The binder covered a surface of β-strands and adjoining loops on its target, a DUF6265 family protein from Brevundimonas (the sequence may be one domain of it). The binder was an antibody Fv, numbered here sequentially along each chain. All structures and binding effects below were computed, and none was measured.

Target sequence: MLISFLAVAQVATSPVPSDLDWLAGYWLSCDNGREVAEYWSDARGGVLFNTTVNLRGDRVASERTMMAMVEGRLSFVYEPTGPNVVFPMTGLEGRRAVFENAENDFPQRVIYSRDGDVLTGRIEGTIDGQPQAMEWVYQSAELNARCPES

Starting heavy and light chains: VH: QVQLVQSGAEVKKPGSSVKVSCKASGGTSSNFAISWVRQAPGQGLEWMGGIDTFFGVTNYAQKFQGRVTITADESTSTAYMELSSLRSEDTAVYYCARIKIPEYARGRPSRAYLDIWGQGTTVTVSS VL: QSALTQPASVSASPGQSITISCTGTSSDSGRMPYISWYQQHPGKAPKLLIFDVDKRASGVSHRFSGSKSGNTASLTISGLQAEDEADYYCSSHLYIVYQVFGTGTKVTVL

The two are predicted to dock like this:
Amino acid sequence: MLISFLAVAQVATSPVPSDLDWLAGYWLSCDNGREVAEYWSDARGGVLFNTTVNLRGDRVASERTMMAMVEGRLSFVYEPTGPNVVFPMTGLEGRRAVFENAENDFPQRVIYSRDGDVLTGRIEGTIDGQPQAMEWVYQSAELNARCPES
Amino acid sequence: QVQLVQSGAEVKKPGSSVKVSCKASGGTSSNFAISWVRQAPGQGLEWMGGIDTFFGVTNYAQKFQGRVTITADESTSTAYMELSSLRSEDTAVYYCARIKIPEYARGRPSRAYLDIWGQGTTVTVSS
Amino acid sequence: QSALTQPASVSASPGQSITISCTGTSSDSGRMPYISWYQQHPGKAPKLLIFDVDKRASGVSHRFSGSKSGNTASLTISGLQAEDEADYYCSSHLYIVYQVFGTGTKVTVL
Repeated sequence: MLISFLAVAQVATSPVPSDLDWLAGYWLSCDNGREVAEYWSDARGGVLFNTTVNLRGDRVASERTMMAMVEGRLSFVYEPTGPNVVFPMTGLEGRRAVFENAENDFPQRVIYSRDGDVLTGRIEGTIDGQPQAMEWVYQSAELNARCPES
Repeated sequence: QVQLVQSGAEVKKPGSSVKVSCKASGGTSSNFAISWVRQAPGQGLEWMGGIDTFFGVTNYAQKFQGRVTITADESTSTAYMELSSLRSEDTAVYYCARIKIPEYARGRPSRAYLDIWGQGTTVTVSS
Repeated sequence: QSALTQPASVSASPGQSITISCTGTSSDSGRMPYISWYQQHPGKAPKLLIFDVDKRASGVSHRFSGSKSGNTASLTISGLQAEDEADYYCSSHLYIVYQVFGTGTKVTVL
């Protein structure tokens, strides 16, 4: 009730970075020798910082993202080596946050949701006129935990 | 220098299936990414699907969804493309090509490209 | 079915320059983020020429150059030579492995 009231569009409260503090933690996904880990800070100076690391064998890939206020709107921000890509929030219900950028070729939507110790990250959009989606399911883990046998 | 070597030509009847292999030689990693592209006689290049073992991603062109299965065996550095319910219009040369992915980019379009191509596999579907 | 449209053919005499266009449709949101170009001689597999819009692959002549403006990428072949007679395809990767090819352009050297 209280969280639903805060999410109602006619209330003058807008989502703030600390509304996403449920993202904070170390999130680990283990699948057939692939390890994906997401580190999320809590809100620090109005920003939640993320590093995502993919490991398989002796190869690594990483990316940096954040949740930050951009032009007055709480946003998911992807920090590639070039200009940032910004996805403003379009919905927050409990522990489900939706961020959108219709101008991006793919994805146009980023979704984070949490149920207990399970975090789900999902990207969605249209490629060549057809809907496409990709999803990662993580368990909460001790900081720097590794997948078994990795 | 990496080479992609494909399995030999096939002649198939309508309604059957074909499975084409694509073996990478000269590579060192158990991780690789392969695109499958076909070309009907006198026609252009048509993307069918691709697989990347590092990110664990497989995608298919919508036209082939439900008829194509792309897999990989990292221990032999071999990718496979299987096309079922063959029709005469599936007669084509089938290419595999290595996908080079300069960086992981979840939130933006890929800078990937096809740097190495297999020699092609001719599949003829006739009754 | 392809989202990338190319002219069917282009011809010119040796020594001239030609430009091949590659245009996305509105279904691609009107932009092509990173274009690659491929050359295919008759009976041969395609070969990479240009990646990341304007970067030449190793061993590719400086006569080949790429550019992009808005929803259109271009391949320019300067100083046209007989061996440039081939089919040319643009391609875009939308993420990781998902890609699309252009309709292809046959280049004829007169």

At the start, heavy CDR-H2 lay against the target strand residues from N54 to A61. Heavy CDR-H3 reached target E38, E63 and Y78, while the light chain met target D105, F106, I127 and M134. Each variant was built on the parent sequence, meaning the best design up to that point.

## Variant 1: heavy F54→Y

Heavy F54, in CDR-H2, rested against target N54, R56, R59, V60 and A61. The F54→Y variant, set against the parent sequence, was predicted to be a weaker binder and was dropped. No reliable pose emerged, so its contacts could not be read. Tyrosine adds only a hydroxyl, which may have lacked room or a hydrogen-bonding partner at this site.

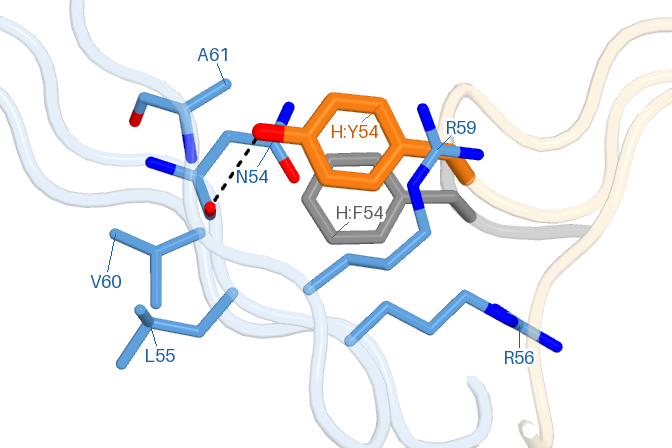
Heavy F54→Y beside target N54, R56, R59, V60 and A61, with the old side chain gray, the new one orange and the target's residues blue. Here and below, any dashes link polar atoms that lie close in one sampled model; the text follows the consensus of the predictions, so the two can differ.

## Variant 2: heavy N31→Y

Heavy N31, in CDR-H1, hydrogen-bonded to the backbone of target R56 and touched target R59. The short version for N31→Y: likely no change in binding. The tyrosine lay against target R56 and G57, so new packing may have offset the lost hydrogen bond. The parent sequence kept N31.

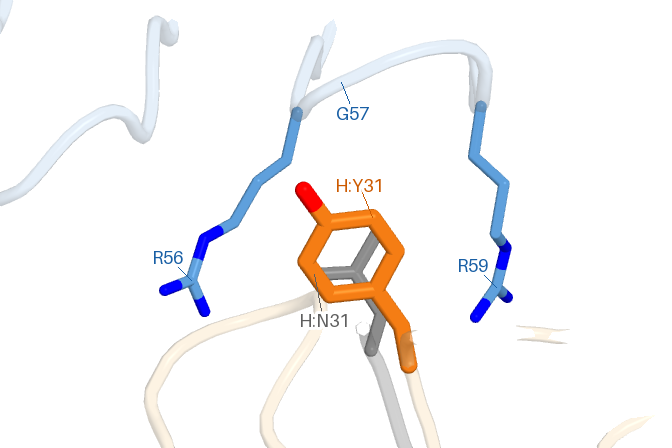
Heavy N31→Y with target R56, G57 and R59.

## Variant 3: light Y98→F

Light Y98, in CDR-L3, leaned on target I127. Swapped into the parent sequence, Y98→F did not alter predicted binding, and it was not kept. Phenylalanine held the same contact, and heavy R106 gained a backbone hydrogen bond to target Y78. The ring seemed sufficient for meeting the isoleucine, with the hydroxyl adding little in this background.

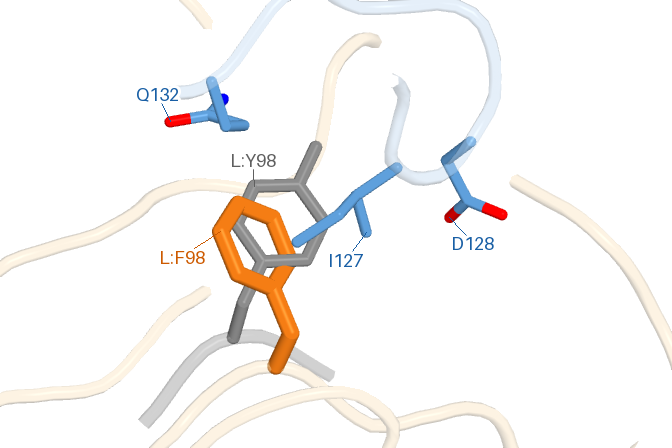
Light Y98→F with target I127, D128 and Q132.

## Variant 4: light Y95→W

Light Y95, also in CDR-L3, sat against target F106 and M134. When introduced into this binder, Y95→W improved predicted binding, and the variant became the parent sequence.

Tryptophan kept those partners and also reached target I123 and I127. These side chains formed a nonpolar patch, which the larger indole probably covered more fully. Elsewhere, a backbone hydrogen bond to target Y78 passed from heavy Y104 to heavy R106.

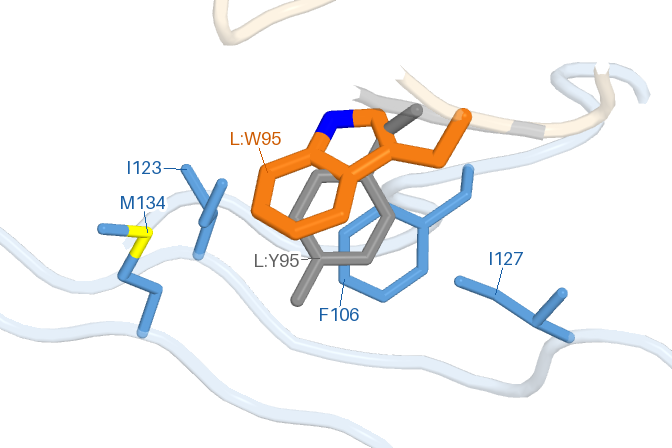
Light Y95→W with target F106, I123, I127 and M134.

## Variant 5: heavy F54→T

In the new parent sequence, heavy F54 still packed along target N54, R56, R59, V60 and A61, and made a backbone hydrogen bond to target R34. With F54→T applied, contact with the target was expected to weaken, so F54 stayed.

Threonine retained the backbone bond and hydrogen-bonded to target R59, but packed against R59 alone. Heavy R106 gained a hydrogen bond to target T52, while heavy N31, T53 and Q62 lost theirs to target R59, R56 and Q130, respectively. A small polar group apparently could not replace the broad face of the ring. Taken with the tyrosine result, this suggested a site suited to phenylalanine's size and unsubstituted ring.

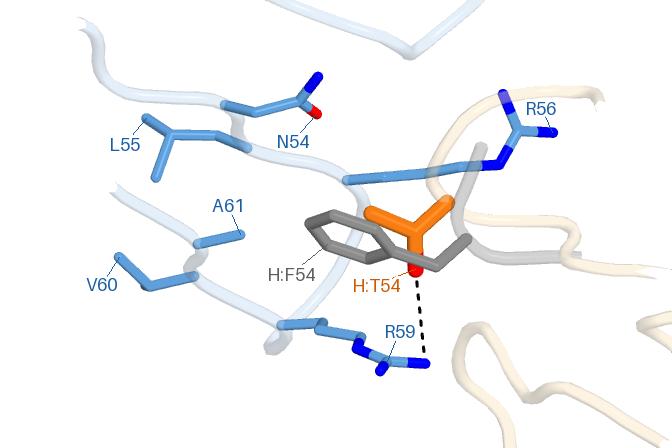
Heavy F54→T with target N54, R56, R59, V60 and A61.

## Variant 6: heavy R108→W + light S29→H + light W95→L

Heavy R108, in CDR-H3, lay on target Y78 and P80. Light S29, in CDR-L1, touched target D128, and light W95 covered the nonpolar patch. Versus the parent sequence, the combination was predicted to bind far worse and was discarded.

The complex could not be modelled with confidence. Leucine may have underfilled the patch, or the rings at heavy 108 and light 29 may have crowded their surroundings, but the loss could not be assigned to any one change.

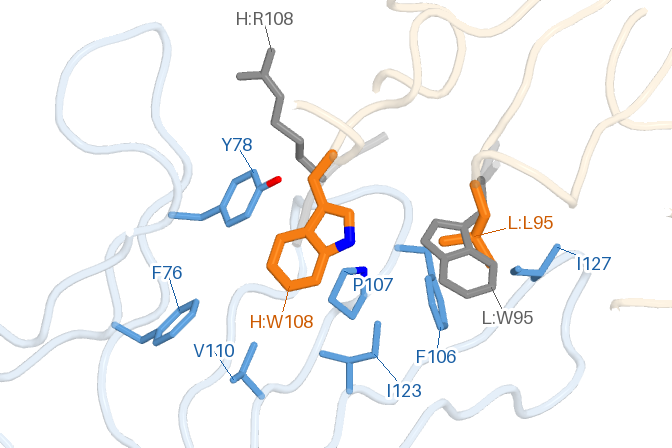
Heavy R108→W and light W95→L with target F76, Y78, F106, P107, V110, I123 and I127.

## Variant 7: light W95→M

Light W95 contacted target F106, I123, I127 and M134. The W95→M variant was computed to be about as good a binder as the parent sequence, which kept its tryptophan.

Methionine gave up target I123, held the rest and reached target Q132. Nearby, light I96 gained contact with target M134 and light Y98 lost hold of target D128; several CDR-H3 contacts also shifted. A long, flexible, nonpolar side chain thus seemed able to serve the patch without an aromatic ring.

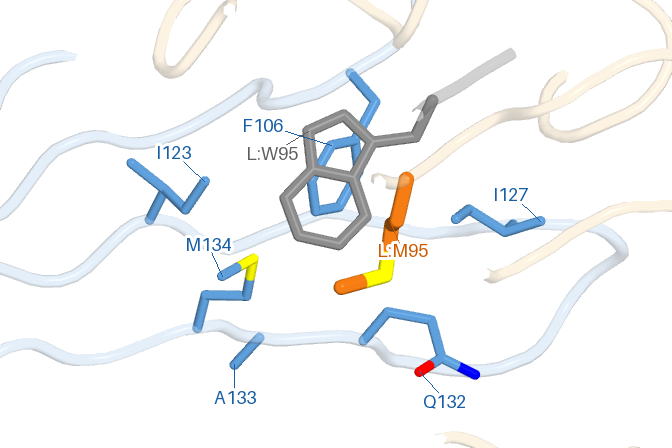
Light W95→M with target F106, I123, I127, Q132 and M134.

## Variant 8: heavy R111→T

Heavy R111, in CDR-H3, had no lasting contact with the target. For R111→T, the prediction was essentially unchanged binding, and the change was left out. Threonine made no steady contact either. Heavy E103 gained a hydrogen bond to the backbone of target T81, while heavy Q62 and R106 lost bonds to target Q130 and Y78. The charge at this position appeared dispensable.

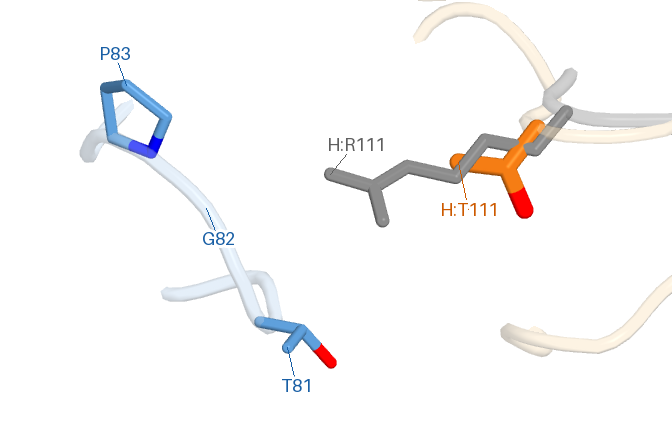
Heavy R111→T with target T81, G82 and P83.

## Variant 9: heavy R106→G

Heavy R106, in CDR-H3, formed salt bridges with target E38 and E63, packed against E63 and W136, and made backbone hydrogen bonds to E63 and Y78. Placed in the parent sequence, R106→G impaired modelled binding and was rejected.

Glycine only grazed target E63. Neighbors loosened too: heavy Y104 left target A61, heavy A105 left target Y78, and heavy G107 lost its backbone bond to target N104. The arginine probably both complemented the acidic pair and held the loop in place, whereas glycine offered no charge and more backbone freedom.

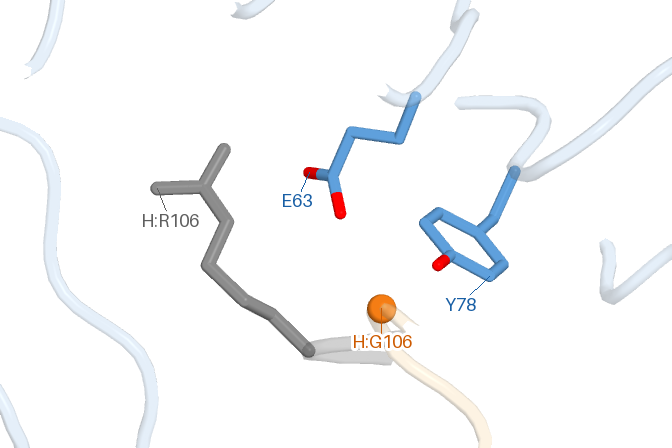
Heavy R106→G with target E63 and Y78, the old binder laid onto the new pose.

## Variant 10: light G30→S

Light G30, in CDR-L1, did not touch the target consistently. Once introduced, G30→S improved predicted binding, and this variant took over as the parent sequence.

Serine also stayed clear of the target. Heavy N59 and R106 gained hydrogen bonds to target Q132 and T52, and heavy N31 lost one to target R59. These shifts on the other chain did not clearly explain the gain. Replacing glycine might have steadied the light-chain loop, but that remained a guess.

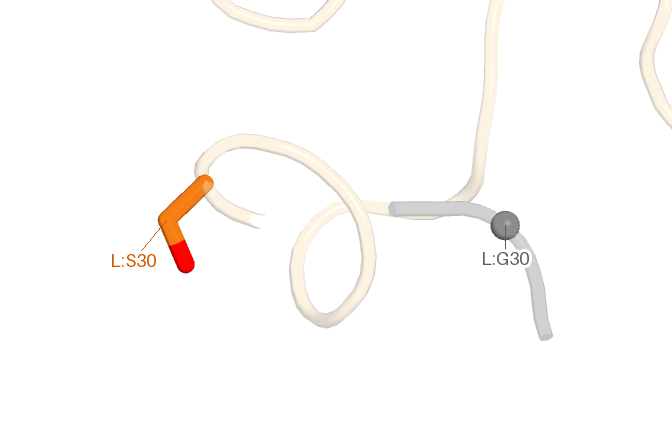
Light G30→S, with the old binder laid onto the new pose and no target residue close enough to be drawn.

## Variant 11: heavy F55→L + heavy A105→S + heavy G107→Y

Heavy F55, in CDR-H2, touched target N54. In CDR-H3, heavy A105 rested on target Y78, and heavy G107 made only a backbone hydrogen bond to target N104. With these changes applied, binding was expected to strengthen, and all were carried into the parent sequence.

Heavy L55 still met target N54, and heavy S105 added a hydrogen bond to its packing on target Y78. Heavy Y107 kept the backbone bond and settled against target T65, F76, Y78, F87, V110 and I123. The heavy N31 bond to target R59 returned, while the bonds to target Q132 and T52 disappeared. Filling a largely aromatic and aliphatic hollow was a plausible source of the gain, although this variant could not separate the contributions.

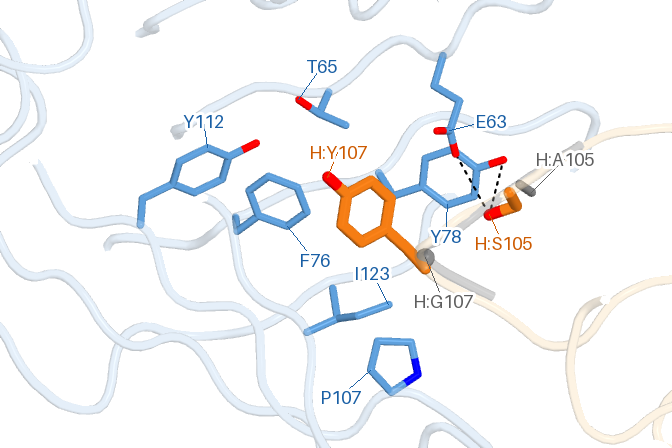
Heavy G107→Y and A105→S with target E63, T65, F76, Y78, P107, Y112 and I123.

## Variant 12: heavy Y107→Q

Heavy Y107 occupied the hollow lined by target T65, F76, Y78, F87, V110 and I123. Versus the parent sequence, Y107→Q was predicted to bind worse, and tyrosine was retained.

Glutamine kept the backbone bond to target N104 and still touched F76, Y78 and F87, but no longer reached T65, V110 or I123. Heavy R106 regained its bond to target T52. The slimmer, polar amide probably suited these mostly nonpolar walls less well. This supported a role for the ring in the preceding gain, leaving the value of heavy L55 and S105 unresolved.

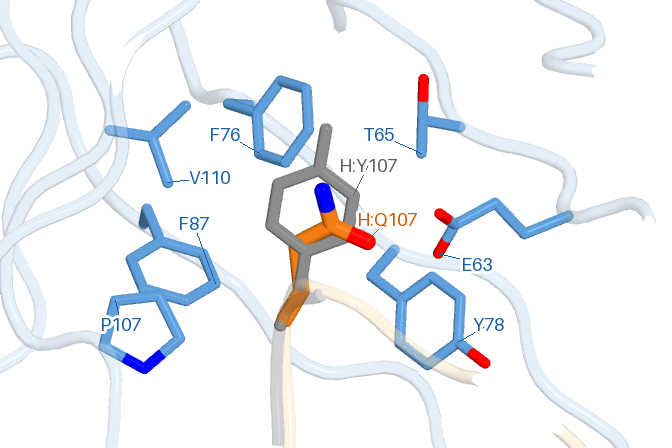
Heavy Y107→Q with target T65, F76, Y78, F87 and V110.

## Variant 13: light P33→N

Light P33, in CDR-L1, by now only brushed target D105. The P33→N variant was modelled as a roughly equivalent binder and was not adopted. Asparagine formed no persistent contact, which suggested that the proline's marginal one had been worth little.

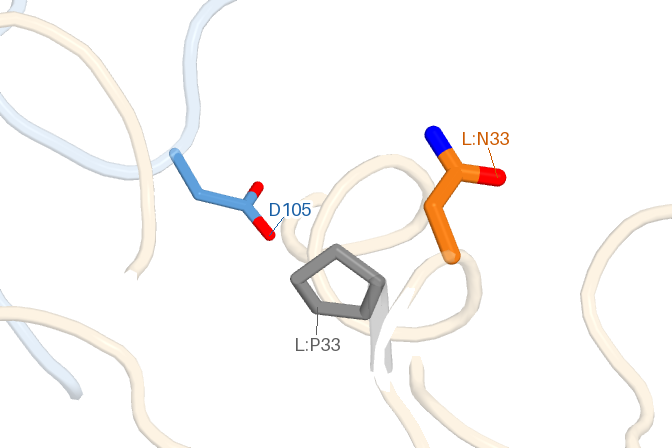
Light P33→N with target D105.

## Variant 14: heavy N31→S

Heavy N31 hydrogen-bonded to the backbone of target R56, and both bonded to and packed against target R59. The short version for N31→S: likely the same binding, so N31 remained. Serine kept only a hydrogen bond to R59. Since tyrosine had also been tolerated, the asparagine's particular contacts appeared replaceable.

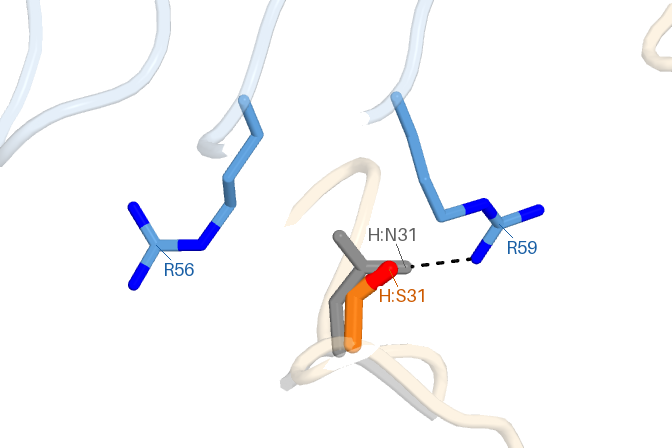
Heavy N31→S with target R56 and R59.

## Variant 15: light Q99→F

Light Q99, in CDR-L3, had no stable target contact. Swapped into the parent sequence, Q99→F left predicted binding about the same and was not taken forward. Phenylalanine found no partner on the target either, so the added nonpolar surface presumably had nothing to contribute.

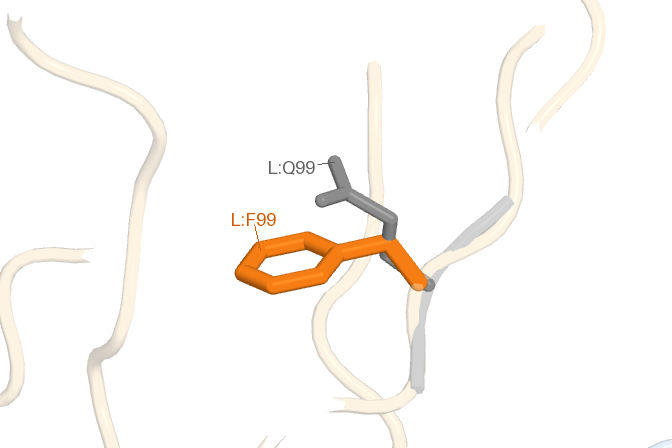
Light Q99→F, with no target residue close enough to be drawn.

## The resulting design

The best design was variant 11, which carried heavy F55→L + A105→S + G107→Y and light G30→S + Y95→W. It was predicted to bind far better than the starting Fv, and its interface was modelled with confidence.

Final heavy and light chains: VH: QVQLVQSGAEVKKPGSSVKVSCKASGGTSSNFAISWVRQAPGQGLEWMGGIDTFLGVTNYAQKFQGRVTITADESTSTAYMELSSLRSEDTAVYYCARIKIPEYSRYRPSRAYLDIWGQGTTVTVSS VL: QSALTQPASVSASPGQSITISCTGTSSDSSRMPYISWYQQHPGKAPKLLIFDVDKRASGVSHRFSGSKSGNTASLTISGLQAEDEADYYCSSHLWIVYQVFGTGTKVTVL

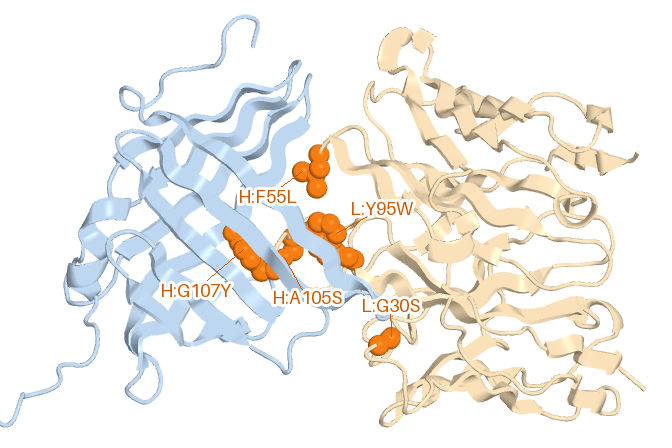
The whole final complex, with the target pale blue, the binder pale orange and the side chains that differ from the start shown as orange spheres.

## What the predictions favored for this target

The predictions favored phenylalanine at heavy 54 against target N54, R56 and R59–A61, and arginine at heavy 106 facing target E38 and E63. They also favored tyrosine at heavy 107, in the hollow around target F76, Y78 and F87. Light 95 did best with a large nonpolar side chain, tryptophan or methionine, over target F106, I127 and M134. Serine was preferred to glycine at light 30, for reasons the contacts left unclear.

Salt bridges from heavy E74 to target R56 and from light R31 to target D105 supported the final model, though neither binder residue was varied. Heavy 31 and 111 and light 33, 98 and 99 accepted the substitutions tried without predicted benefit.

The changes to avoid were tyrosine or threonine at heavy 54, glycine at heavy 106, glutamine at heavy 107, and the combination heavy R108→W + light S29→H + light W95→L. Overall, the models favored filling the target's nonpolar sites with well-fitting side chains while keeping a positive charge beside its acidic pair.